Student: The target is a DUF2789 domain-containing protein, with this sequence: MDTSKHTFSTLFQQLGLAADSDSIEDFIVRYSPLPSEVALQDAPFWSDSQAQFLEEGLEDDSDWAEIIDELDARMRH

The binder is a nanobody, starting from this sequence: EVQLVESGGGVVQPGRSLRLSCAASGFTFSLYVMHWVRQAPGKGLEWIGNIGLNGIADYNPSLKSLVTISRDDSTNTLYLQMNSLRAEDTAIYYCARLDNVQAETIEDLGSWGKGTLVTVSS

Computed backbone of the complex, before any changes:
Amino acid sequence: MDTSKHTFSTLFQQLGLAADSDSIEDFIVRYSPLPSEVALQDAPFWSDSQAQFLEEGLEDDSDWAEIIDELDARMRH
Amino acid sequence: EVQLVESGGGVVQPGRSLRLSCAASGFTFSLYVMHWVRQAPGKGLEWIGNIGLNGIADYNPSLKSLVTISRDDSTNTLYLQMNSLRAEDTAIYYCARLDNVQAETIEDLGSWGKGTLVTVSS
Repeated sequence: MDTSKHTFSTLFQQLGLAADSDSIEDFIVRYSPLPSEVALQDAPFWSDSQAQFLEEGLEDDSDWAEIIDELDARMRH
Repeated sequence: EVQLVESGGGVVQPGRSLRLSCAASGFTFSLYVMHWVRQAPGKGLEWIGNIGLNGIADYNPSLKSLVTISRDDSTNTLYLQMNSLRAEDTAIYYCARLDNVQAETIEDLGSWGKGTLVTVSS
């Protein structure tokens, strides 16, 4: 059974973004704080495919939901 | 429709300071990383810096001591303050919107203003 938990690194790789820890931190700082009325997947700076991945990844049975929620929380500060 | 309109250019004497403005419309300005880029006559594009949603700017290391980027989200305006201007700072100055996070080069920023000319002349 593959129960591997996704990390920010695997999330950023899936998004096609630089996935080393310094690049991830820079991204989060640069694109936060998102206002509370803007859902993470609805932010305008995603490509269409990135936004679709995030939207689908937040579905109840997605392997990605937990790490996407963690990214969302990080981008509200 | 996305519009970026630079202003504040003109002829200035060496050693003087100048502030450029970029008026933004047609999009939610506060949700985008914004950039300044310049092009000297006969030269390629030179990245000056950008500013994130949190208002913190990153700069081209060679220009860092000479420029300051700021933004005013309440007026949808991006600013470039330039100090101690030199003849080599003569260029067309562009503001640009980073359309999405996948852009990898300055040519790929996506949305550009028409530019404003700064001429530094003794």

Where on the target does it sit?

Tutor: The site takes in a helix carrying target F27, R30 and Y31, the loop after it, and a nearby stretch from P44 to Q50. Numbering is sequential along each chain and follows no antibody scheme. Every structure here is predicted, and every effect comes from comparing modelled interfaces, with nothing measured.

Student: In the binder's CDR1, S30 has no lasting contact, while N100 in CDR3 grazes target F45, W46 and S47. What does S30R/N100T do?

Tutor: Computed binding goes up, and this mutant becomes the working design. Binder R30 lies against target P35 and forms a salt bridge with E37, while T100 rests on target W46. Both the charge pairing and the packing may help, but their shares cannot be separated.

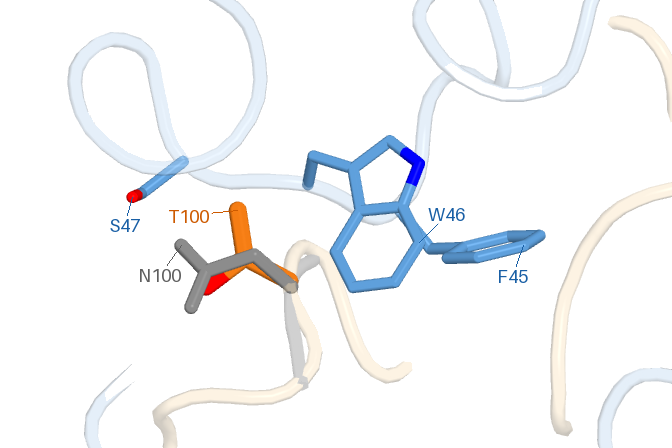
N100T beside target F45, W46 and S47, with the old side chain gray, the new one orange and target residues blue. The close-ups each come from a single predicted structure, whose polar contacts are dashed; the text goes by what most predictions agree on, which may be fewer bonds.

Student: In CDR2, G52 brushes target R30. Binder L53 makes a backbone hydrogen bond to that arginine and leans on target Y31. What about G52D/L53N?

Tutor: Computed binding goes down sharply, and the nanobody has no reliable placement. Losing leucine's nonpolar surface or crowding the space beside the glycine could each be responsible.

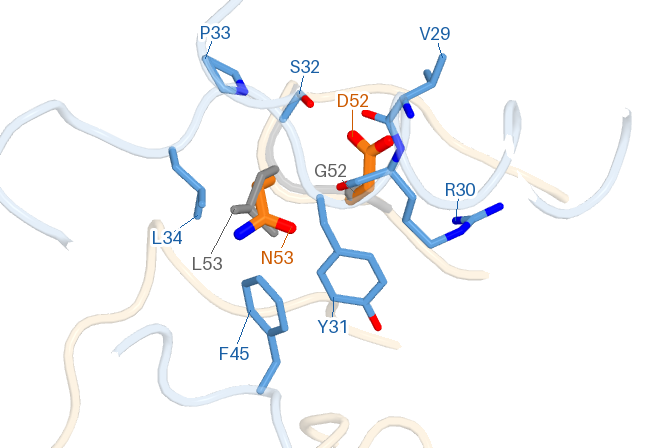
G52D/L53N laid onto the working design's pose, near target R30, Y31 and S32.

Student: L98 in CDR3 only skims target Y31. How does L98Q fare?

Tutor: It sends computed binding up a long way and joins the working design. Q98 still only skims Y31, but binder Q102 trades its packing on target Q50 for a hydrogen bond, bonds to the backbone of target G16 and meets L17. The benefit may be indirect, through how CDR3 settles.

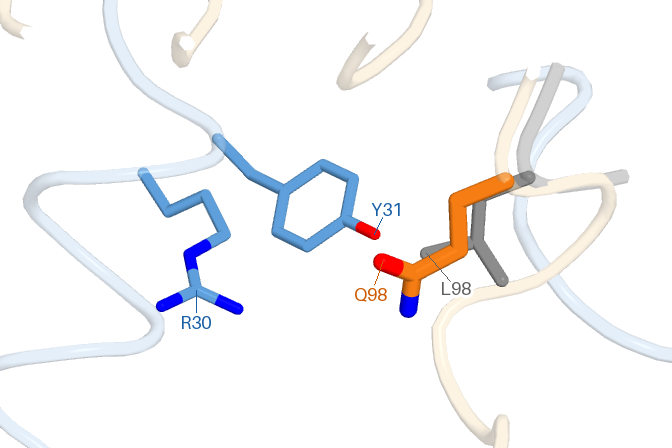
L98Q with target R30 and Y31.

Student: Suppose L53T alone replaces the leucine lying against target Y31?

Tutor: Computed binding falls steeply, with no trustworthy pose to inspect. Threonine is shorter, more polar and branched close to the backbone, so it probably cannot cover the tyrosine ring as leucine does.

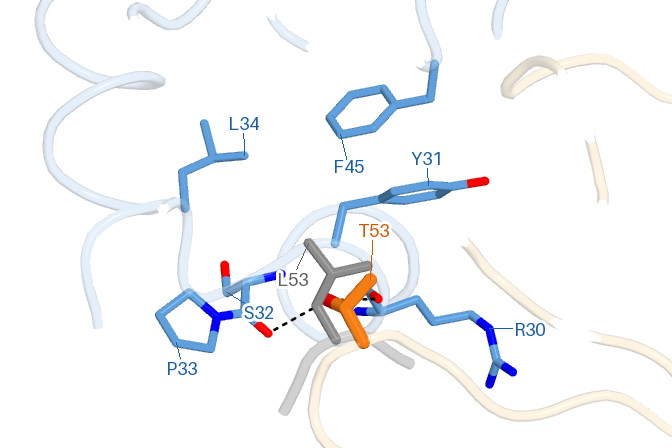
L53T near target R30, Y31 and F45.

Student: Binder Q102 now hydrogen-bonds to target G16 and Q50 and touches L17. What happens with Q102L?

Tutor: Computed binding goes up, so the working design takes this replacement too. L102 packs against target Q50, giving up both hydrogen bonds and the L17 contact. The contacts alone do not explain the gain. Perhaps those bonds are worth little, since glutamine can make similar ones with water.

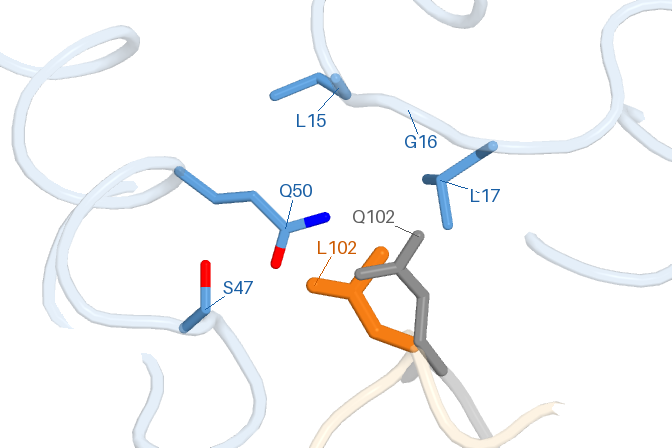
Q102L among target G16, L17, S47 and Q50.

Student: Binder D58 has a salt bridge to target R30 in the starting design, but now hardly reaches it. And D58E?

Tutor: Computed binding holds about level, and D58 stays. The longer E58 sits near the similarly negative target D26, while binder N54 gains packing on target V29. Lengthening the acid seems to offer no net advantage.

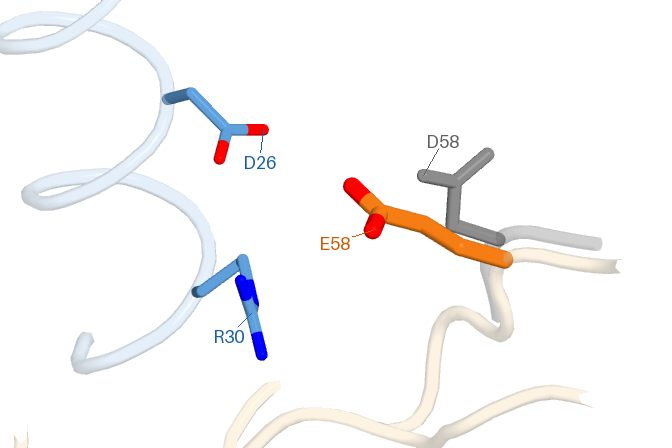
D58E with target D26 and R30.

Student: What if L53R puts arginine where the leucine meets target R30 and Y31?

Tutor: There is a large drop in computed binding, and the model cannot place the binder with confidence. A long, charged side chain probably suits this packing site poorly, particularly so near a target arginine.

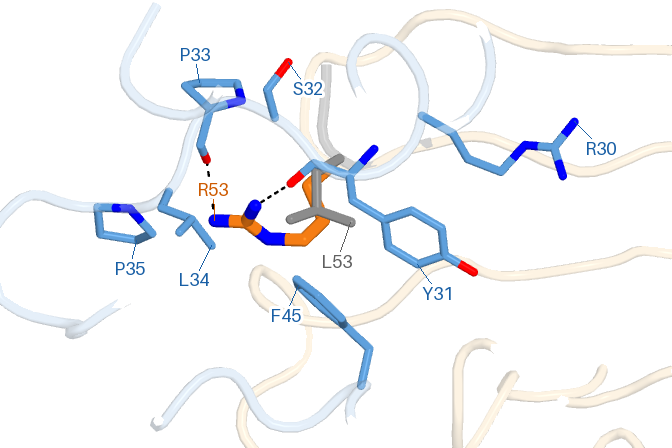
L53R beside target R30, Y31 and P35.

Student: L53W offers target Y31 an aromatic partner in place of that leucine. How does it compare?

Tutor: Computed binding goes far down, again without a dependable pose. Hydrophobic character is apparently not enough, and tryptophan's broad, rigid rings may not fit the space that leucine fills.

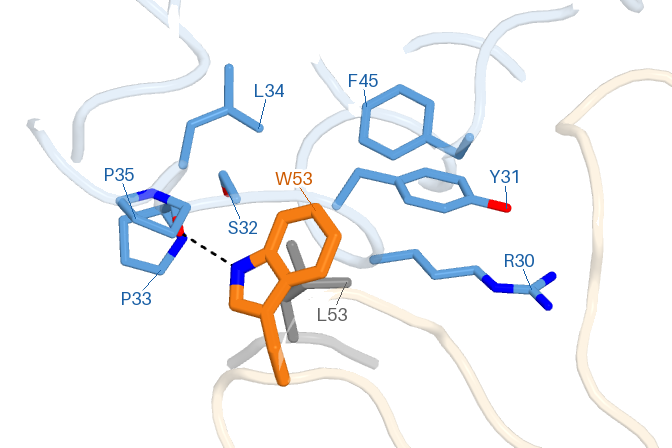
L53W near target Y31, L34 and F45.

Student: In CDR1, L31 rests on target P35 and P44. What does L31W give?

Tutor: Much lower computed binding. No convincing arrangement of the complex emerges. Aromatic rings often stack well on proline, but here tryptophan may simply be too bulky.

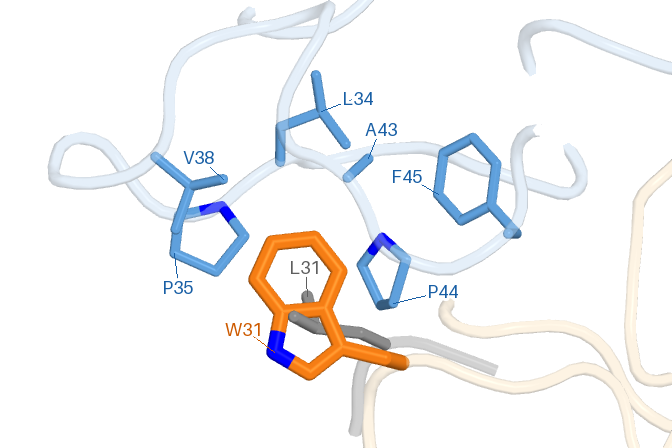
L31W with target P35, V38 and P44.

Student: Binder V33 packs against target R30 and Y31, the same pair that L53 contacts. What about V33A/L53E?

Tutor: Computed binding drops heavily, and the binder's position becomes uncertain. Alanine removes packing surface, and glutamate puts a charge in leucine's place. The other mutants at 53 suggest that L53E could be enough, so the cost of V33A remains unknown.

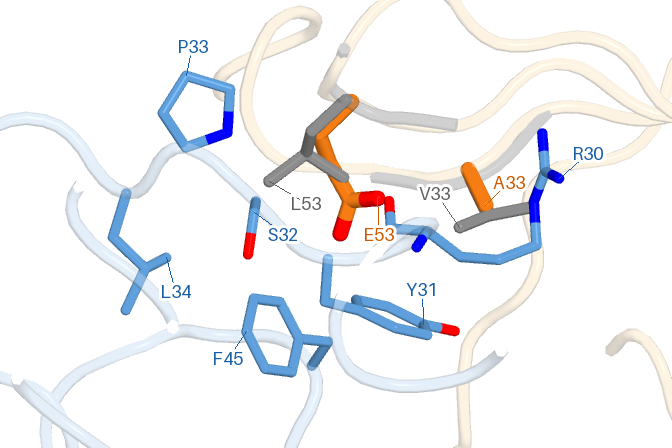
V33A/L53E superimposed on the working design's pose, near target R30 and Y31.

Student: Binder R30 contacts target P35 and E37, and binder G52 lightly touches the target's own R30. How does R30S/G52N do?

Tutor: This mutant takes computed binding down a long way. N52 packs against target R30 and hydrogen-bonds to it, but S30 loses the salt bridge and proline contact, and binder N54 loses its backbone bond to target S32. Those losses plausibly outweigh the new contacts, though neither replacement can be blamed alone.

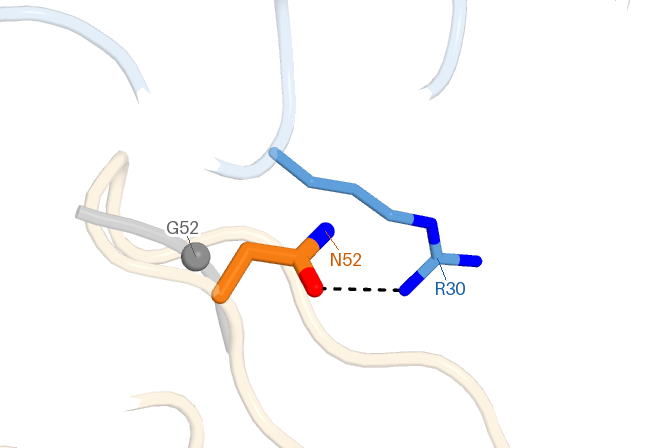
G52N beside target R30.

Student: Binder N54 hydrogen-bonds to the backbone of target V29, and its own backbone pairs with that of S32. What follows from N54V?

Tutor: A steep fall in computed binding. V54 touches target P33, but both hydrogen bonds are gone. Valine has no polar side-chain group, and its branching may also disturb the loop's backbone alignment.

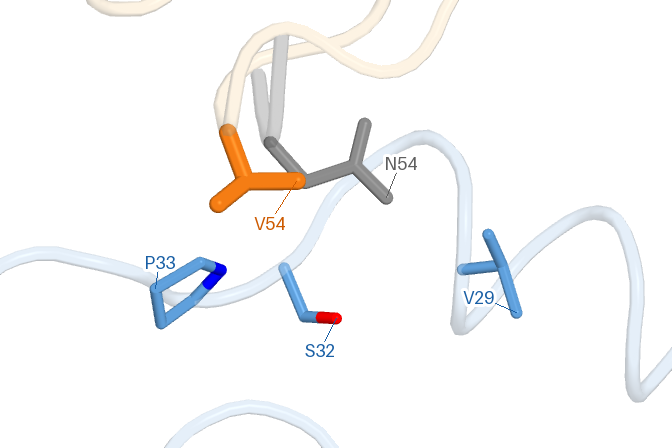
N54V with target V29, S32 and P33.

Student: V101 in CDR3 nestles among target L17, F27, Y31, F45 and W46, with a backbone hydrogen bond to F45. What does V101S do?

Tutor: Computed binding goes down. S101 keeps the backbone bond and the packing on F27 and Y31, and adds a hydrogen bond to target Q50, while binder L102 gains contact with S47. But packing on L17, F45 and W46 is lost, so the small, polar serine probably underfills this hydrophobic pocket.

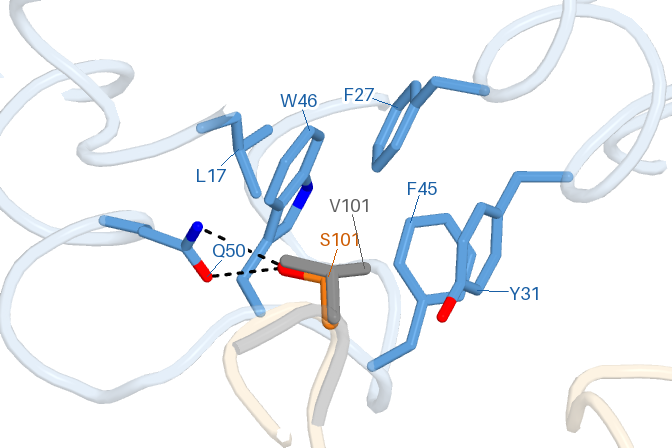
V101S among target L17, F27, Y31, F45, W46 and Q50.

Student: N54S/D58I changes the asparagine bonded to target V29 and S32, along with the aspartate grazing target R30. What is the result?

Tutor: Computed binding is essentially unchanged, and the working design stays as it is. S54 keeps the backbone bond to S32 but lacks the one to V29, and I58 packs along target R30. The V29 bond may be dispensable, or the new packing may offset its loss.

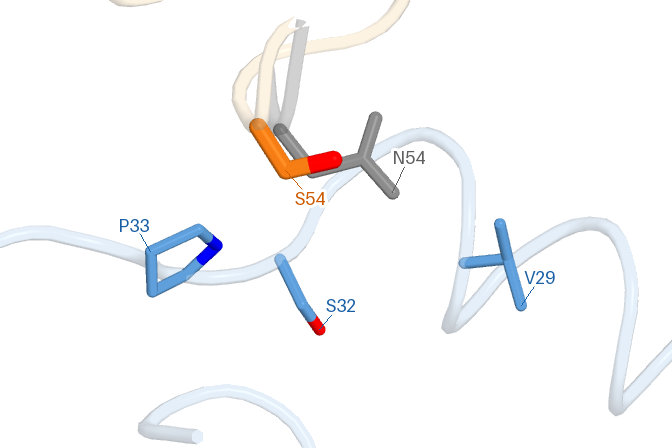
N54S next to target V29, S32 and P33.

Student: And V101W, where valine sits between target L17 and the aromatic side chains?

Tutor: Computed binding goes down greatly. W101 reaches target F12 and still touches L17, F27, Y31 and F45, but loses W46 and the backbone bond to F45. Binder T100 and L102 also lose their packing on target W46 and Q50. The large rings probably push CDR3 out of position.

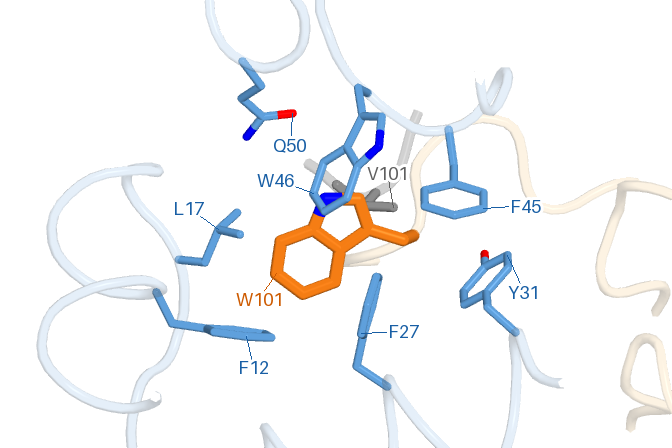
V101W among target F12, L17, F27, Y31, F45 and W46.

Student: Binder G52 and D58 each make only glancing contact with target R30. What about G52D/D58E?

Tutor: Computed binding is far lower. D52 packs against R30, while E58 scarcely meets it. Binder L53 and N54 lose their backbone-to-backbone bonds with target R30 and S32, although N54 finds another hydrogen bond to the S32 backbone. Since D58E alone changes little, G52D is the likely cause, perhaps because a side chain there pries the backbones apart.

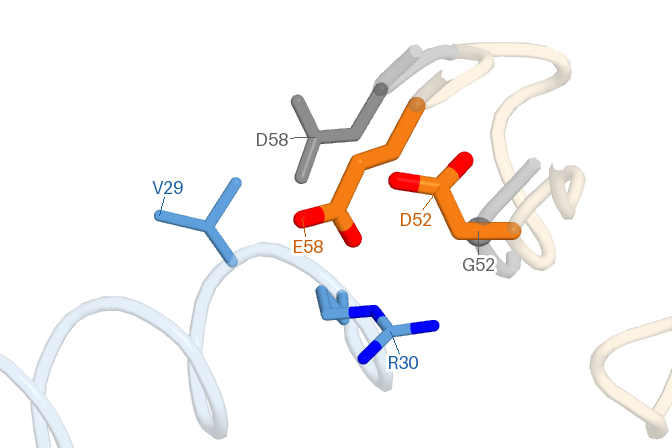
G52D/D58E with target V29 and R30.

Student: Which design ranks highest overall?

Tutor: The one carrying S30R/L98Q/N100T/Q102L, whose computed binding is far above the starting design's. Its interface is confidently predicted, and in this model binder Q98 hydrogen-bonds to target Y31, and the backbone of binder I56 to target R30.

Its sequence is: EVQLVESGGGVVQPGRSLRLSCAASGFTFRLYVMHWVRQAPGKGLEWIGNIGLNGIADYNPSLKSLVTISRDDSTNTLYLQMNSLRAEDTAIYYCARQDTVLAETIEDLGSWGKGTLVTVSS

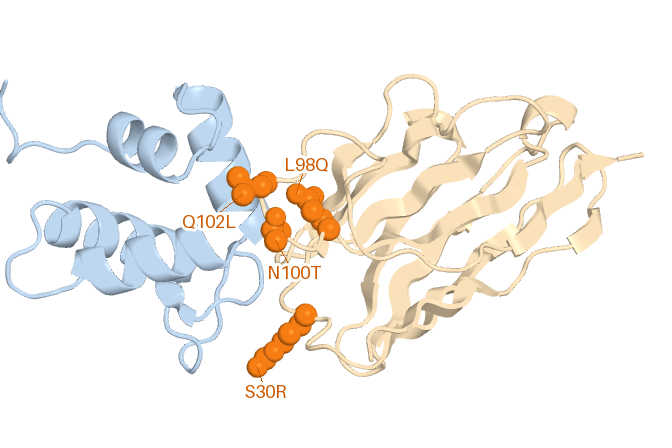
The whole final complex, with the target pale blue, the binder pale orange and side chains that differ from the start as orange spheres.

Student: So what does this target want from a binder?

Tutor: The predictions favor nonpolar side chains of moderate size, supported by backbone hydrogen bonds. Valine at binder 101 suits the target's aromatic pocket, leucine at 53 covers target Y31, and leucine at 31 lies against target P35 and P44. Glycine at 52 and asparagine at 54 appear to let CDR2 pair with the target backbone, with serine at 54 tolerated alongside D58I.

Around that core, they favor glutamine at binder 98 and leucine at 102, plus arginine at 30 and threonine at 100 taken together, facing target E37 and W46. Position 58 seems more forgiving.

They argue against tryptophan at binder 31, 53 or 101, polar or charged replacements at 53, serine at 101, valine at 54, and probably an added side chain at 52. Extra contacts do not raise computed binding in any mutant that breaks the backbone pairing.